# Nanobody variants against a Dabb family protein

The target was a Dabb family protein from Microbacteriaceae, possibly a single domain of it. The site was a mostly helical surface bordered by strands.

Target sequence: MTLRHVVAWKVAGDTEEERESLKEEFRDRLVALPSQIDVIRRFEVGLNDAGGADNFDVVLVSEFDDEDALHAYITHPVHQEVVAFVRANTVGRAGVDYTL

Starting nanobody (VHH): EVQLVESGGGLVQPGRSLTLSCAASGFAVSDYIMGWYRQAPGKQRELVAAIYRDSIQYADSVKGRFTISRDNAKNSIYLQMNSLRPEDTALYYCAAINFQTFEIYWGQGTQVTVSS

Predicted complex (target, then binder):
Amino acid sequence: MTLRHVVAWKVAGDTEEERESLKEEFRDRLVALPSQIDVIRRFEVGLNDAGGADNFDVVLVSEFDDEDALHAYITHPVHQEVVAFVRANTVGRAGVDYTL
Amino acid sequence: EVQLVESGGGLVQPGRSLTLSCAASGFAVSDYIMGWYRQAPGKQRELVAAIYRDSIQYADSVKGRFTISRDNAKNSIYLQMNSLRPEDTALYYCAAINFQTFEIYWGQGTQVTVSS
Repeated sequence: MTLRHVVAWKVAGDTEEERESLKEEFRDRLVALPSQIDVIRRFEVGLNDAGGADNFDVVLVSEFDDEDALHAYITHPVHQEVVAFVRANTVGRAGVDYTL
Repeated sequence: EVQLVESGGGLVQPGRSLTLSCAASGFAVSDYIMGWYRQAPGKQRELVAAIYRDSIQYADSVKGRFTISRDNAKNSIYLQMNSLRPEDTALYYCAAINFQTFEIYWGQGTQVTVSS
């Protein structure tokens, strides 16, 4: 069984420069997680660079073996540090979790 | 208002037992991922145990010695800590994680000290 965890975010920021800077820091924080959290099977981060400005800004596409692995990811302290950054710096979130 | 209140910490000798309690208000513990974390001085906070629905997880260092439980009627979670060792000395925190938003609420912590 594979569980796919997909999340998109809209970053905060009053200027395009601020929003671009946040997108880059977001990516850097997210891509550092797979080396620290061993239940992660796939972990892809995309930045909106080809779509319109009204699109969401960052997408995570990730995969886990099952719900227990997803729960281990959610409860991991390293992930929680990233969640704190995310919640302080975003104005929108959409998530979909589904099995393959 | 979300609140988590830990209790039950103290000073104990190696090999003894303690039970930690966490009383929650402002939400139902059955709806959240509930967990116990600990932090020793100079170290990073680590997960000790977590419970959500039928899923329970433990840190390897505590498996077989610690048991997490949930009482929905008292809106509380517990950590039964048996065969305590000096390396279990830490400030223990109750945490609640909203599974839909990943928002995390922390208690103030309760100190457990295992020493001769």

Residues were numbered sequentially along each chain. Every structure, gain, loss and unchanged result below came from computation, not measurement.

At the start, the binder's Ile33 (CDR1), Tyr52 (CDR2), Ile97 and Phe99 (CDR3) covered a helical patch formed by target His71, Ile74 and Thr75. Binder Ser55 hydrogen-bonded to target Asp68, and binder Gln57 and framework Tyr37 to target Thr75. Further along CDR3, residues 100 to 104 reached target His5, His79, Gln80, Val83, Arg87 and Arg93.

## Mutant 1

Methionine in place of Ile33, with arginine in place of Glu103, ranked far worse than the start. No reliable pose emerged. Ile33 had rested on target Ile74, and Glu103 had formed a salt bridge with target Arg87. Arginine facing arginine may have caused repulsion, though methionine could also have contributed.

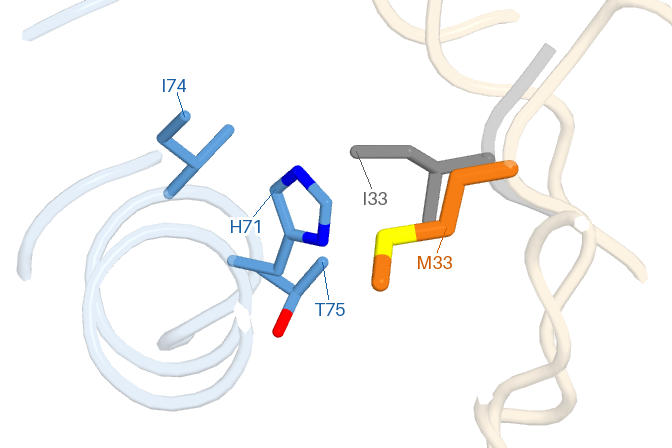
Methionine (orange) in place of Ile33 (gray), with target His71, Ile74 and Thr75 in blue. In every panel, a dashed line is a polar contact in that particular model; some don't hold up in repeat predictions, and the text doesn't count them.

## Mutant 2

Leucine in place of Ile33 and valine in place of Ile104 were together predicted to be neutral. Position 33 traded target Ile74 for His71 and Thr75, while position 104 stayed against target Gln80. Similar aliphatic side chains apparently supplied comparable packing. The start remained the best design so far.

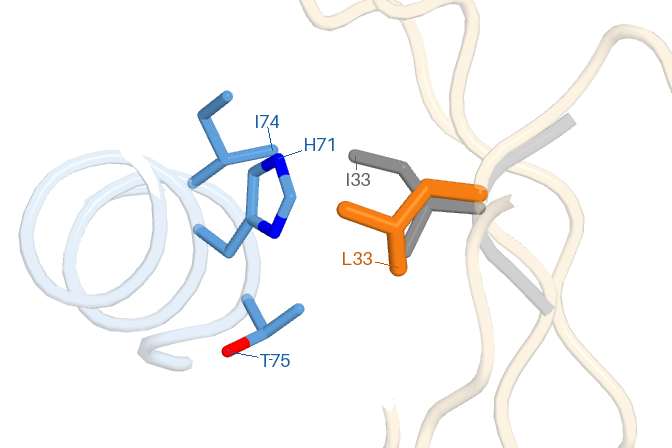
Leucine in place of Ile33, with target His71, Ile74 and Thr75.

## Mutant 3

Tryptophan in place of Phe99 was predicted to be strongly deleterious. Phenylalanine had lain against target His71 and Ile74, but this mutant could not be placed with confidence. The larger, rigid indole may not have fitted beside the helix.

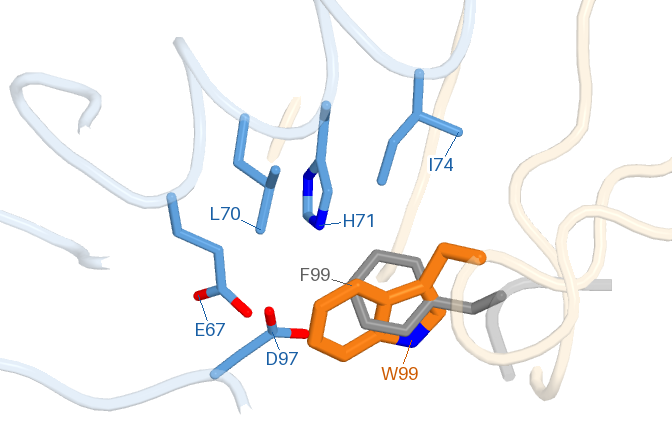
Tryptophan in place of Phe99, with target Leu70, His71 and Ile74.

## Mutant 4

With glutamate in place of Gln100 and asparagine in place of Ile104, the design ranked much worse. Its pose was uncertain. Gln100 had made a backbone hydrogen bond with target Arg93, and Ile104 had leaned on target Gln80. Polar asparagine may have packed poorly, but neither substitution was tested alone.

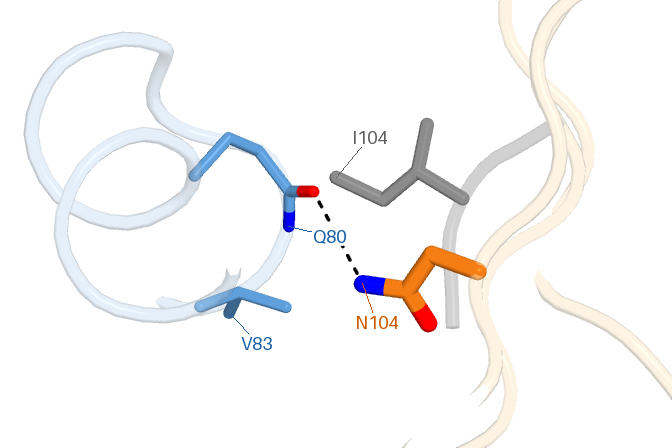
Asparagine in place of Ile104, with target Gln80 and Val83.

## Mutant 5

Arginine in place of Gln57 was predicted to be very harmful. This CDR2 glutamine had hydrogen-bonded to target Thr75, and the mutant gave no dependable complex. A longer, charged side chain probably could not reproduce the amide's geometry.

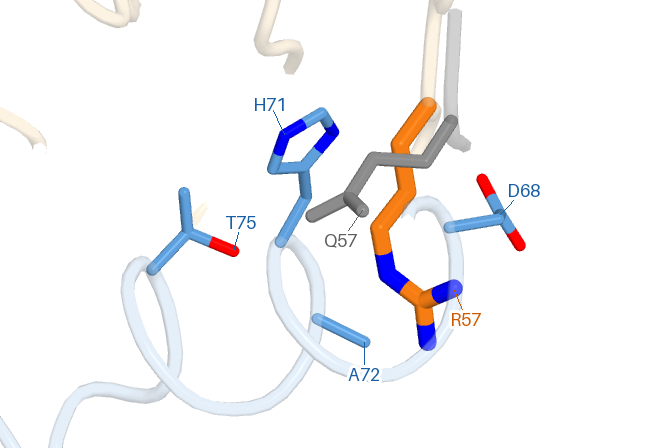
Arginine in place of Gln57, with target Asp68, Ala72 and Thr75.

## Mutant 6

Alanine in place of Tyr52, combined with tyrosine in place of Thr101, ranked far worse. The binding mode was unresolved. Alanine removed the ring that had covered target His71, while tyrosine added bulk where threonine had only grazed target Arg87 and Arg93. Either could have been responsible.

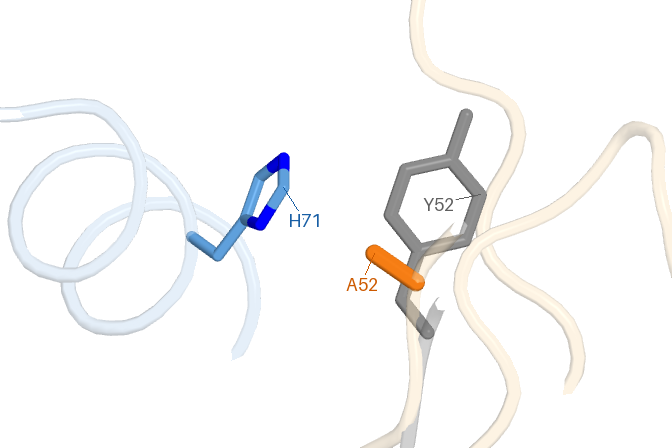
Alanine in place of Tyr52, with target His71.

## Mutant 7

Tryptophan in place of Tyr52 and arginine in place of Gln100 were predicted to be highly deleterious as a pair. Without a trustworthy pose, the cause remained open. The larger ring may have crowded target His71, or the new positive charge may have repelled target Arg93.

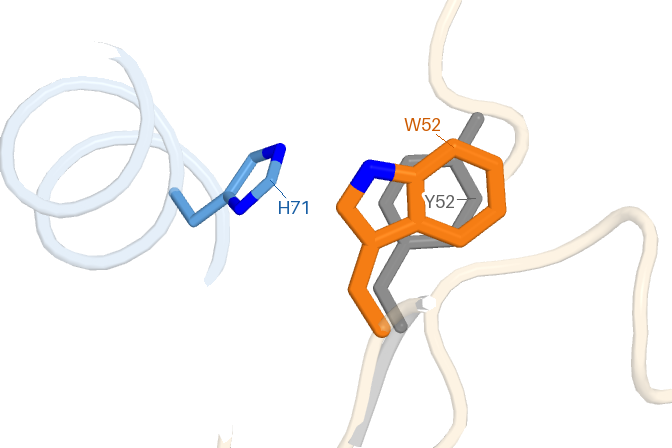
Tryptophan in place of Tyr52, with target His71.

## Mutant 8

Glutamate in place of Phe102 was predicted to be beneficial. Phenylalanine had nestled among target His5, Ile74, His79 and Val83. Glutamate kept the Val83 contact, hydrogen-bonded to His79 and formed a salt bridge with target Arg93, suggesting that this partly polar pocket suited a carboxylate better than a ring. Binder Phe99 also gained contact with target Leu70. This became the best design so far.

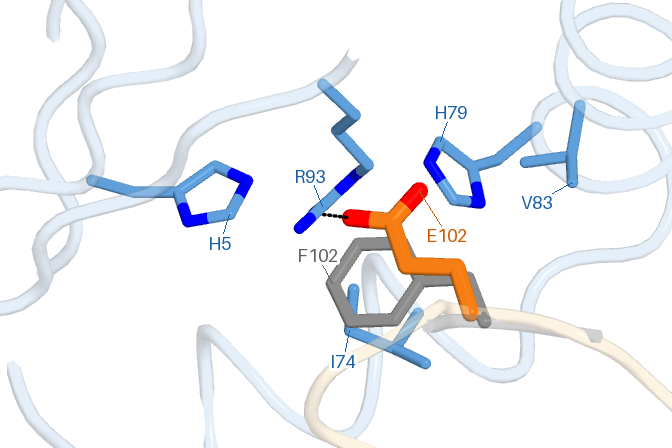
Glutamate in place of Phe102, with target His5, His79, Val83 and Arg93.

## Mutant 9

Glutamine in place of Ile33, with asparagine in place of Ile97, ranked far worse than the Glu102 design. No convincing pose was found. The isoleucines had covered target Ile74 and Thr75, where polar amides would plausibly have been costly to bury.

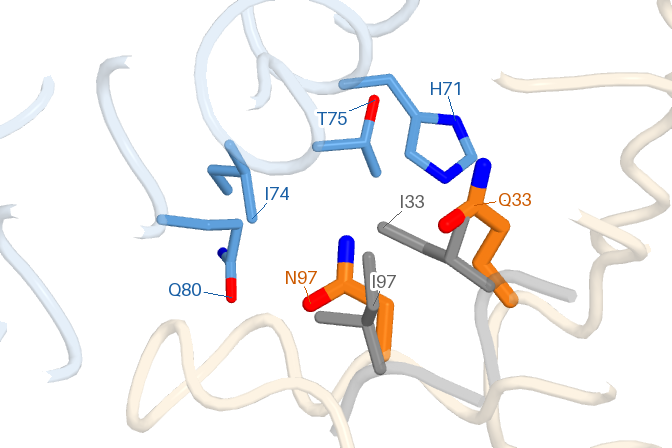
Glutamine and asparagine in place of Ile33 and Ile97, with target Ile74 and Thr75.

## Mutant 10

The mutant with phenylalanine in place of Tyr52 and aspartate in place of Asn98 ranked worse. Either ring at position 52 lay against target His71, and neither residue at CDR3 position 98 touched the target consistently. The contacts did not explain the decline.

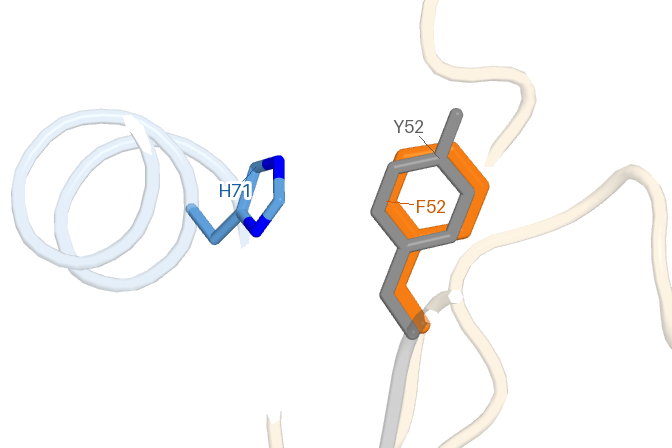
Phenylalanine in place of Tyr52, with target His71.

## Mutant 11

Arginine in place of Phe99 and aspartate in place of Gln100 were together predicted to be strongly beneficial. Position 99 exchanged packing against target Leu70, His71 and Ile74 for salt bridges with target Glu67 and Asp97. Position 100 kept its backbone hydrogen bond with target Arg93. The charge pairing apparently outweighed losses elsewhere, including binder Tyr37's contacts with target Gln80. Both substitutions were carried forward.

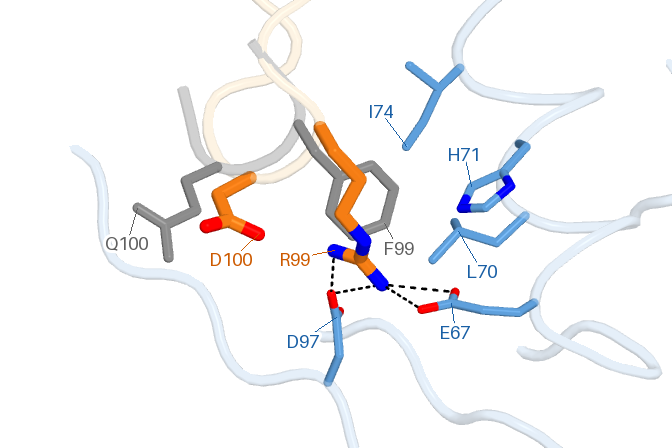
Arginine and aspartate in place of Phe99 and Gln100, with target Glu67, Ile74 and Asp97.

## Mutant 12

Serine in place of Arg99 ranked much worse than the best design so far. It lost the salt bridges to target Glu67 and Asp97 and only brushed target Ile74. This single substitution suggested that arginine's reach and charge mattered.

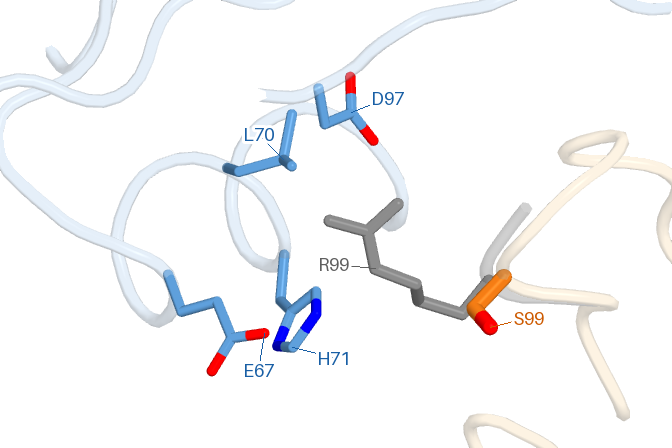
Serine in place of Arg99, with target Glu67 and Asp97.

## Mutant 13

Asparagine in place of Tyr52, with leucine in place of Glu102, was predicted to be very harmful. The complex could not be modelled reliably. Leucine could not replace glutamate's hydrogen bonds to target His5 and His79 or its salt bridge with target Arg93. Losing the ring against target His71 may also have hurt.

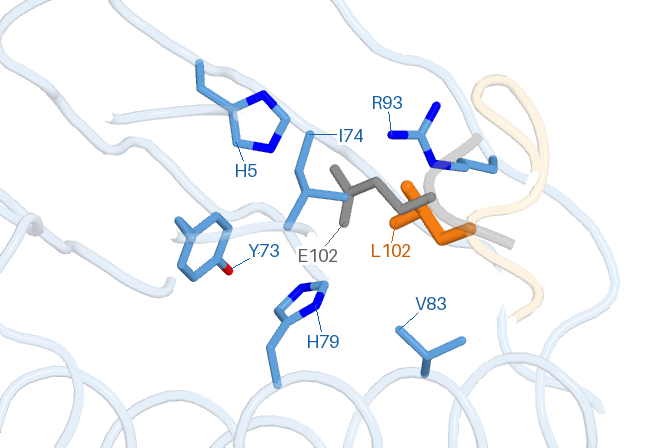
Leucine in place of Glu102, with target His5, His79 and Arg93.

## Mutant 14

Glutamine in place of Glu103 was predicted to be neutral. It still lay along target Arg87, with a hydrogen bond replacing the salt bridge, so a negative charge seemed dispensable here. The substitution was not kept.

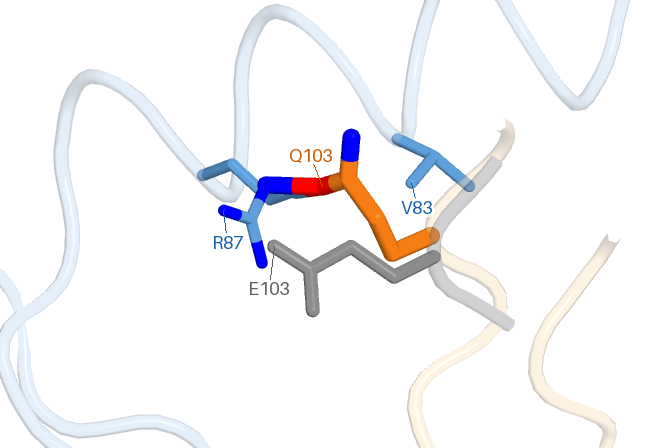
Glutamine in place of Glu103, with target Val83 and Arg87.

## Mutant 15

With glutamate in place of Arg99 and serine in place of Thr101, the design ranked far worse. Glu99 hydrogen-bonded to target His71, but the salt bridges to target Glu67 and Asp97 disappeared. Position 101 remained peripheral, making charge reversal beside the target's acids the likelier cause.

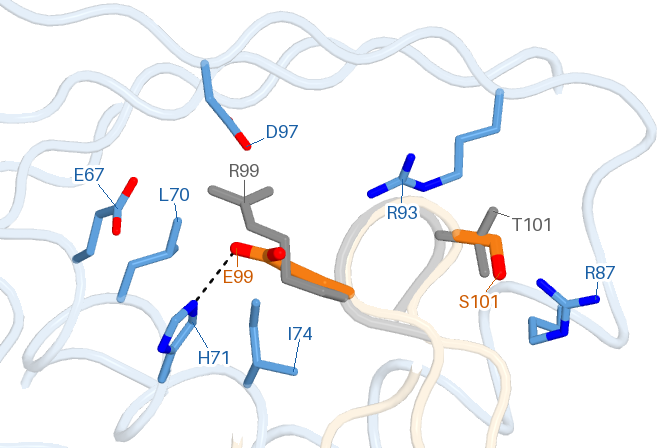
Glutamate and serine in place of Arg99 and Thr101, with target Glu67, Arg93 and Asp97.

## Mutant 16

Tryptophan in place of Ile33 and proline in place of Tyr52 were jointly predicted to be strongly deleterious. Tryptophan spread across target Glu67, Leu70, His71 and Ile74, and position 52 moved from target His71 to Glu67. The pose shifted. Binder Arg53 gained a salt bridge with target Glu67, but binder Tyr37 and Gln57 lost their hydrogen bonds to target Thr75, apparently a poor exchange.

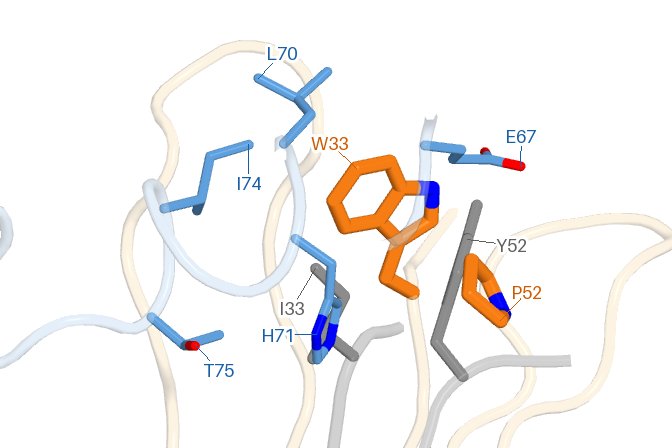
Tryptophan and proline in place of Ile33 and Tyr52, with target Glu67, His71 and Thr75.

## Mutant 17

Tyrosine in place of Glu102, with alanine in place of Ile104, ranked worse. Tyrosine filled the pocket and hydrogen-bonded to target His5, but lacked the hydrogen bond to target His79 and the salt bridge with target Arg93. Alanine scarcely reached target Gln80, where isoleucine had packed. Both losses may have counted.

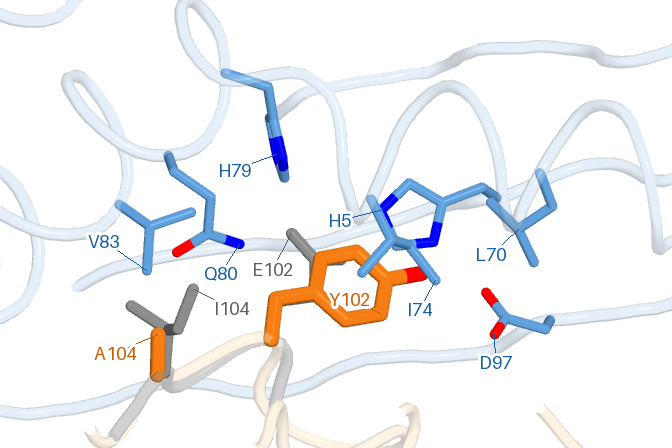
Tyrosine and alanine in place of Glu102 and Ile104, with target His5, His79 and Gln80.

## Mutant 18

Valine in place of Ile97 and tyrosine in place of Glu103 were predicted to be helpful together. Valine largely withdrew from target Thr75. Tyrosine gave up the salt bridge with target Arg87 but lay against both that residue and target Val83. Binder Ile33 gained contact with target His71 and Thr75, while binder Arg99 lost its bridge to target Glu67. Broader packing may explain the gain, though neither substitution was isolated. Both were kept.

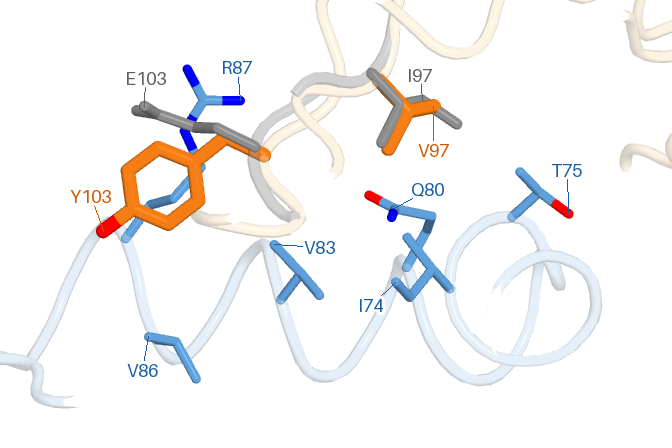
Valine and tyrosine in place of Ile97 and Glu103, with target Thr75, Val83 and Arg87.

## Mutant 19

Arginine in place of Ile33, with histidine in place of Tyr105, ranked far worse than the best design so far. Arg33 hydrogen-bonded to target His71 but no longer covered target Thr75, and position 105 lost its faint contact with target Arg87. Binder Tyr37 parted from target Thr75 and Pro77, and binder Tyr52 from target His71. The long, charged arginine may have disturbed its neighbours.

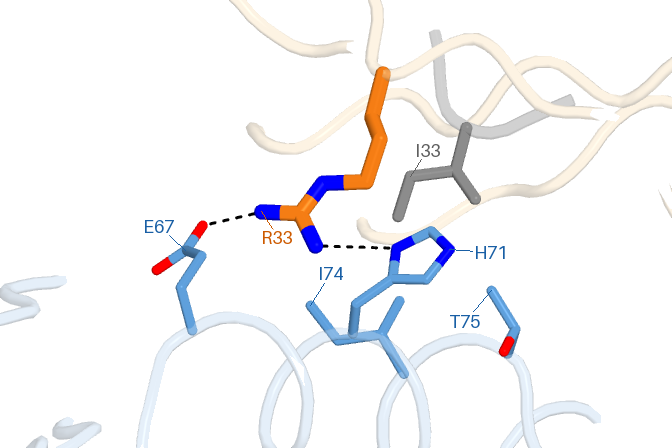
Arginine in place of Ile33, with target His71, Ile74 and Thr75.

## The best design overall

Mutant 18 was the best design and ranked far better than the start, with a confidently predicted interface. It differed from the start by Val97, Arg99, Asp100, Glu102 and Tyr103.

Final sequence: EVQLVESGGGLVQPGRSLTLSCAASGFAVSDYIMGWYRQAPGKQRELVAAIYRDSIQYADSVKGRFTISRDNAKNSIYLQMNSLRPEDTALYYCAAVNRDTEYIYWGQGTQVTVSS

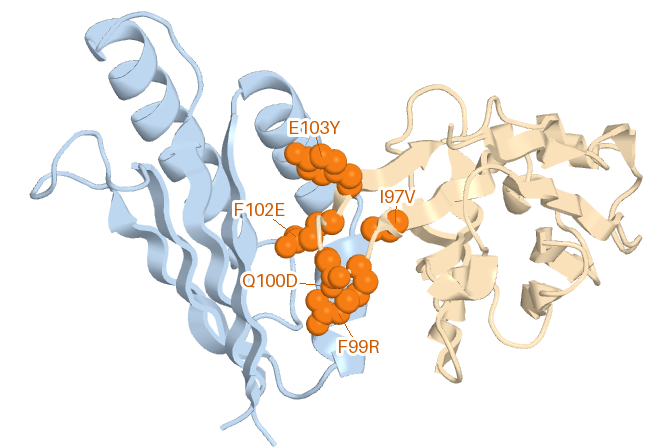
The final complex, with the target pale blue, the binder pale orange and the side chains that differ from the start as orange spheres.

## What this target wants from a binder

The predictions favored matched charges in CDR3. Arginine at binder position 99 reached target Asp97, and in some models Glu67. Glutamate at binder position 102 engaged target His5, His79 and Arg93. Between them, binder Asp100 kept a backbone hydrogen bond with target Arg93, though its own contribution was not isolated. Binder position 103 needed no charge, and the best design laid a tyrosine there across target Val83 and Arg87.

Along the helices, the predictions favored medium-sized aliphatic side chains at binder positions 33, 97 and 104, and tyrosine at 52 against target His71. The best design also preserved hydrogen bonds from binder Tyr37 and Gln57 to target Thr75, and from binder Ser55 to target Asp68.

The clearest binder choices to avoid were tryptophan or serine at 99 and arginine at 57. On the weaker evidence of paired substitutions, the predictions also disfavored bulky or polar residues at 33, replacement of Tyr52, asparagine at 97 or 104, glutamate at 99, uncharged residues at 102, and arginine at 100 or 103, close to the target's own arginines.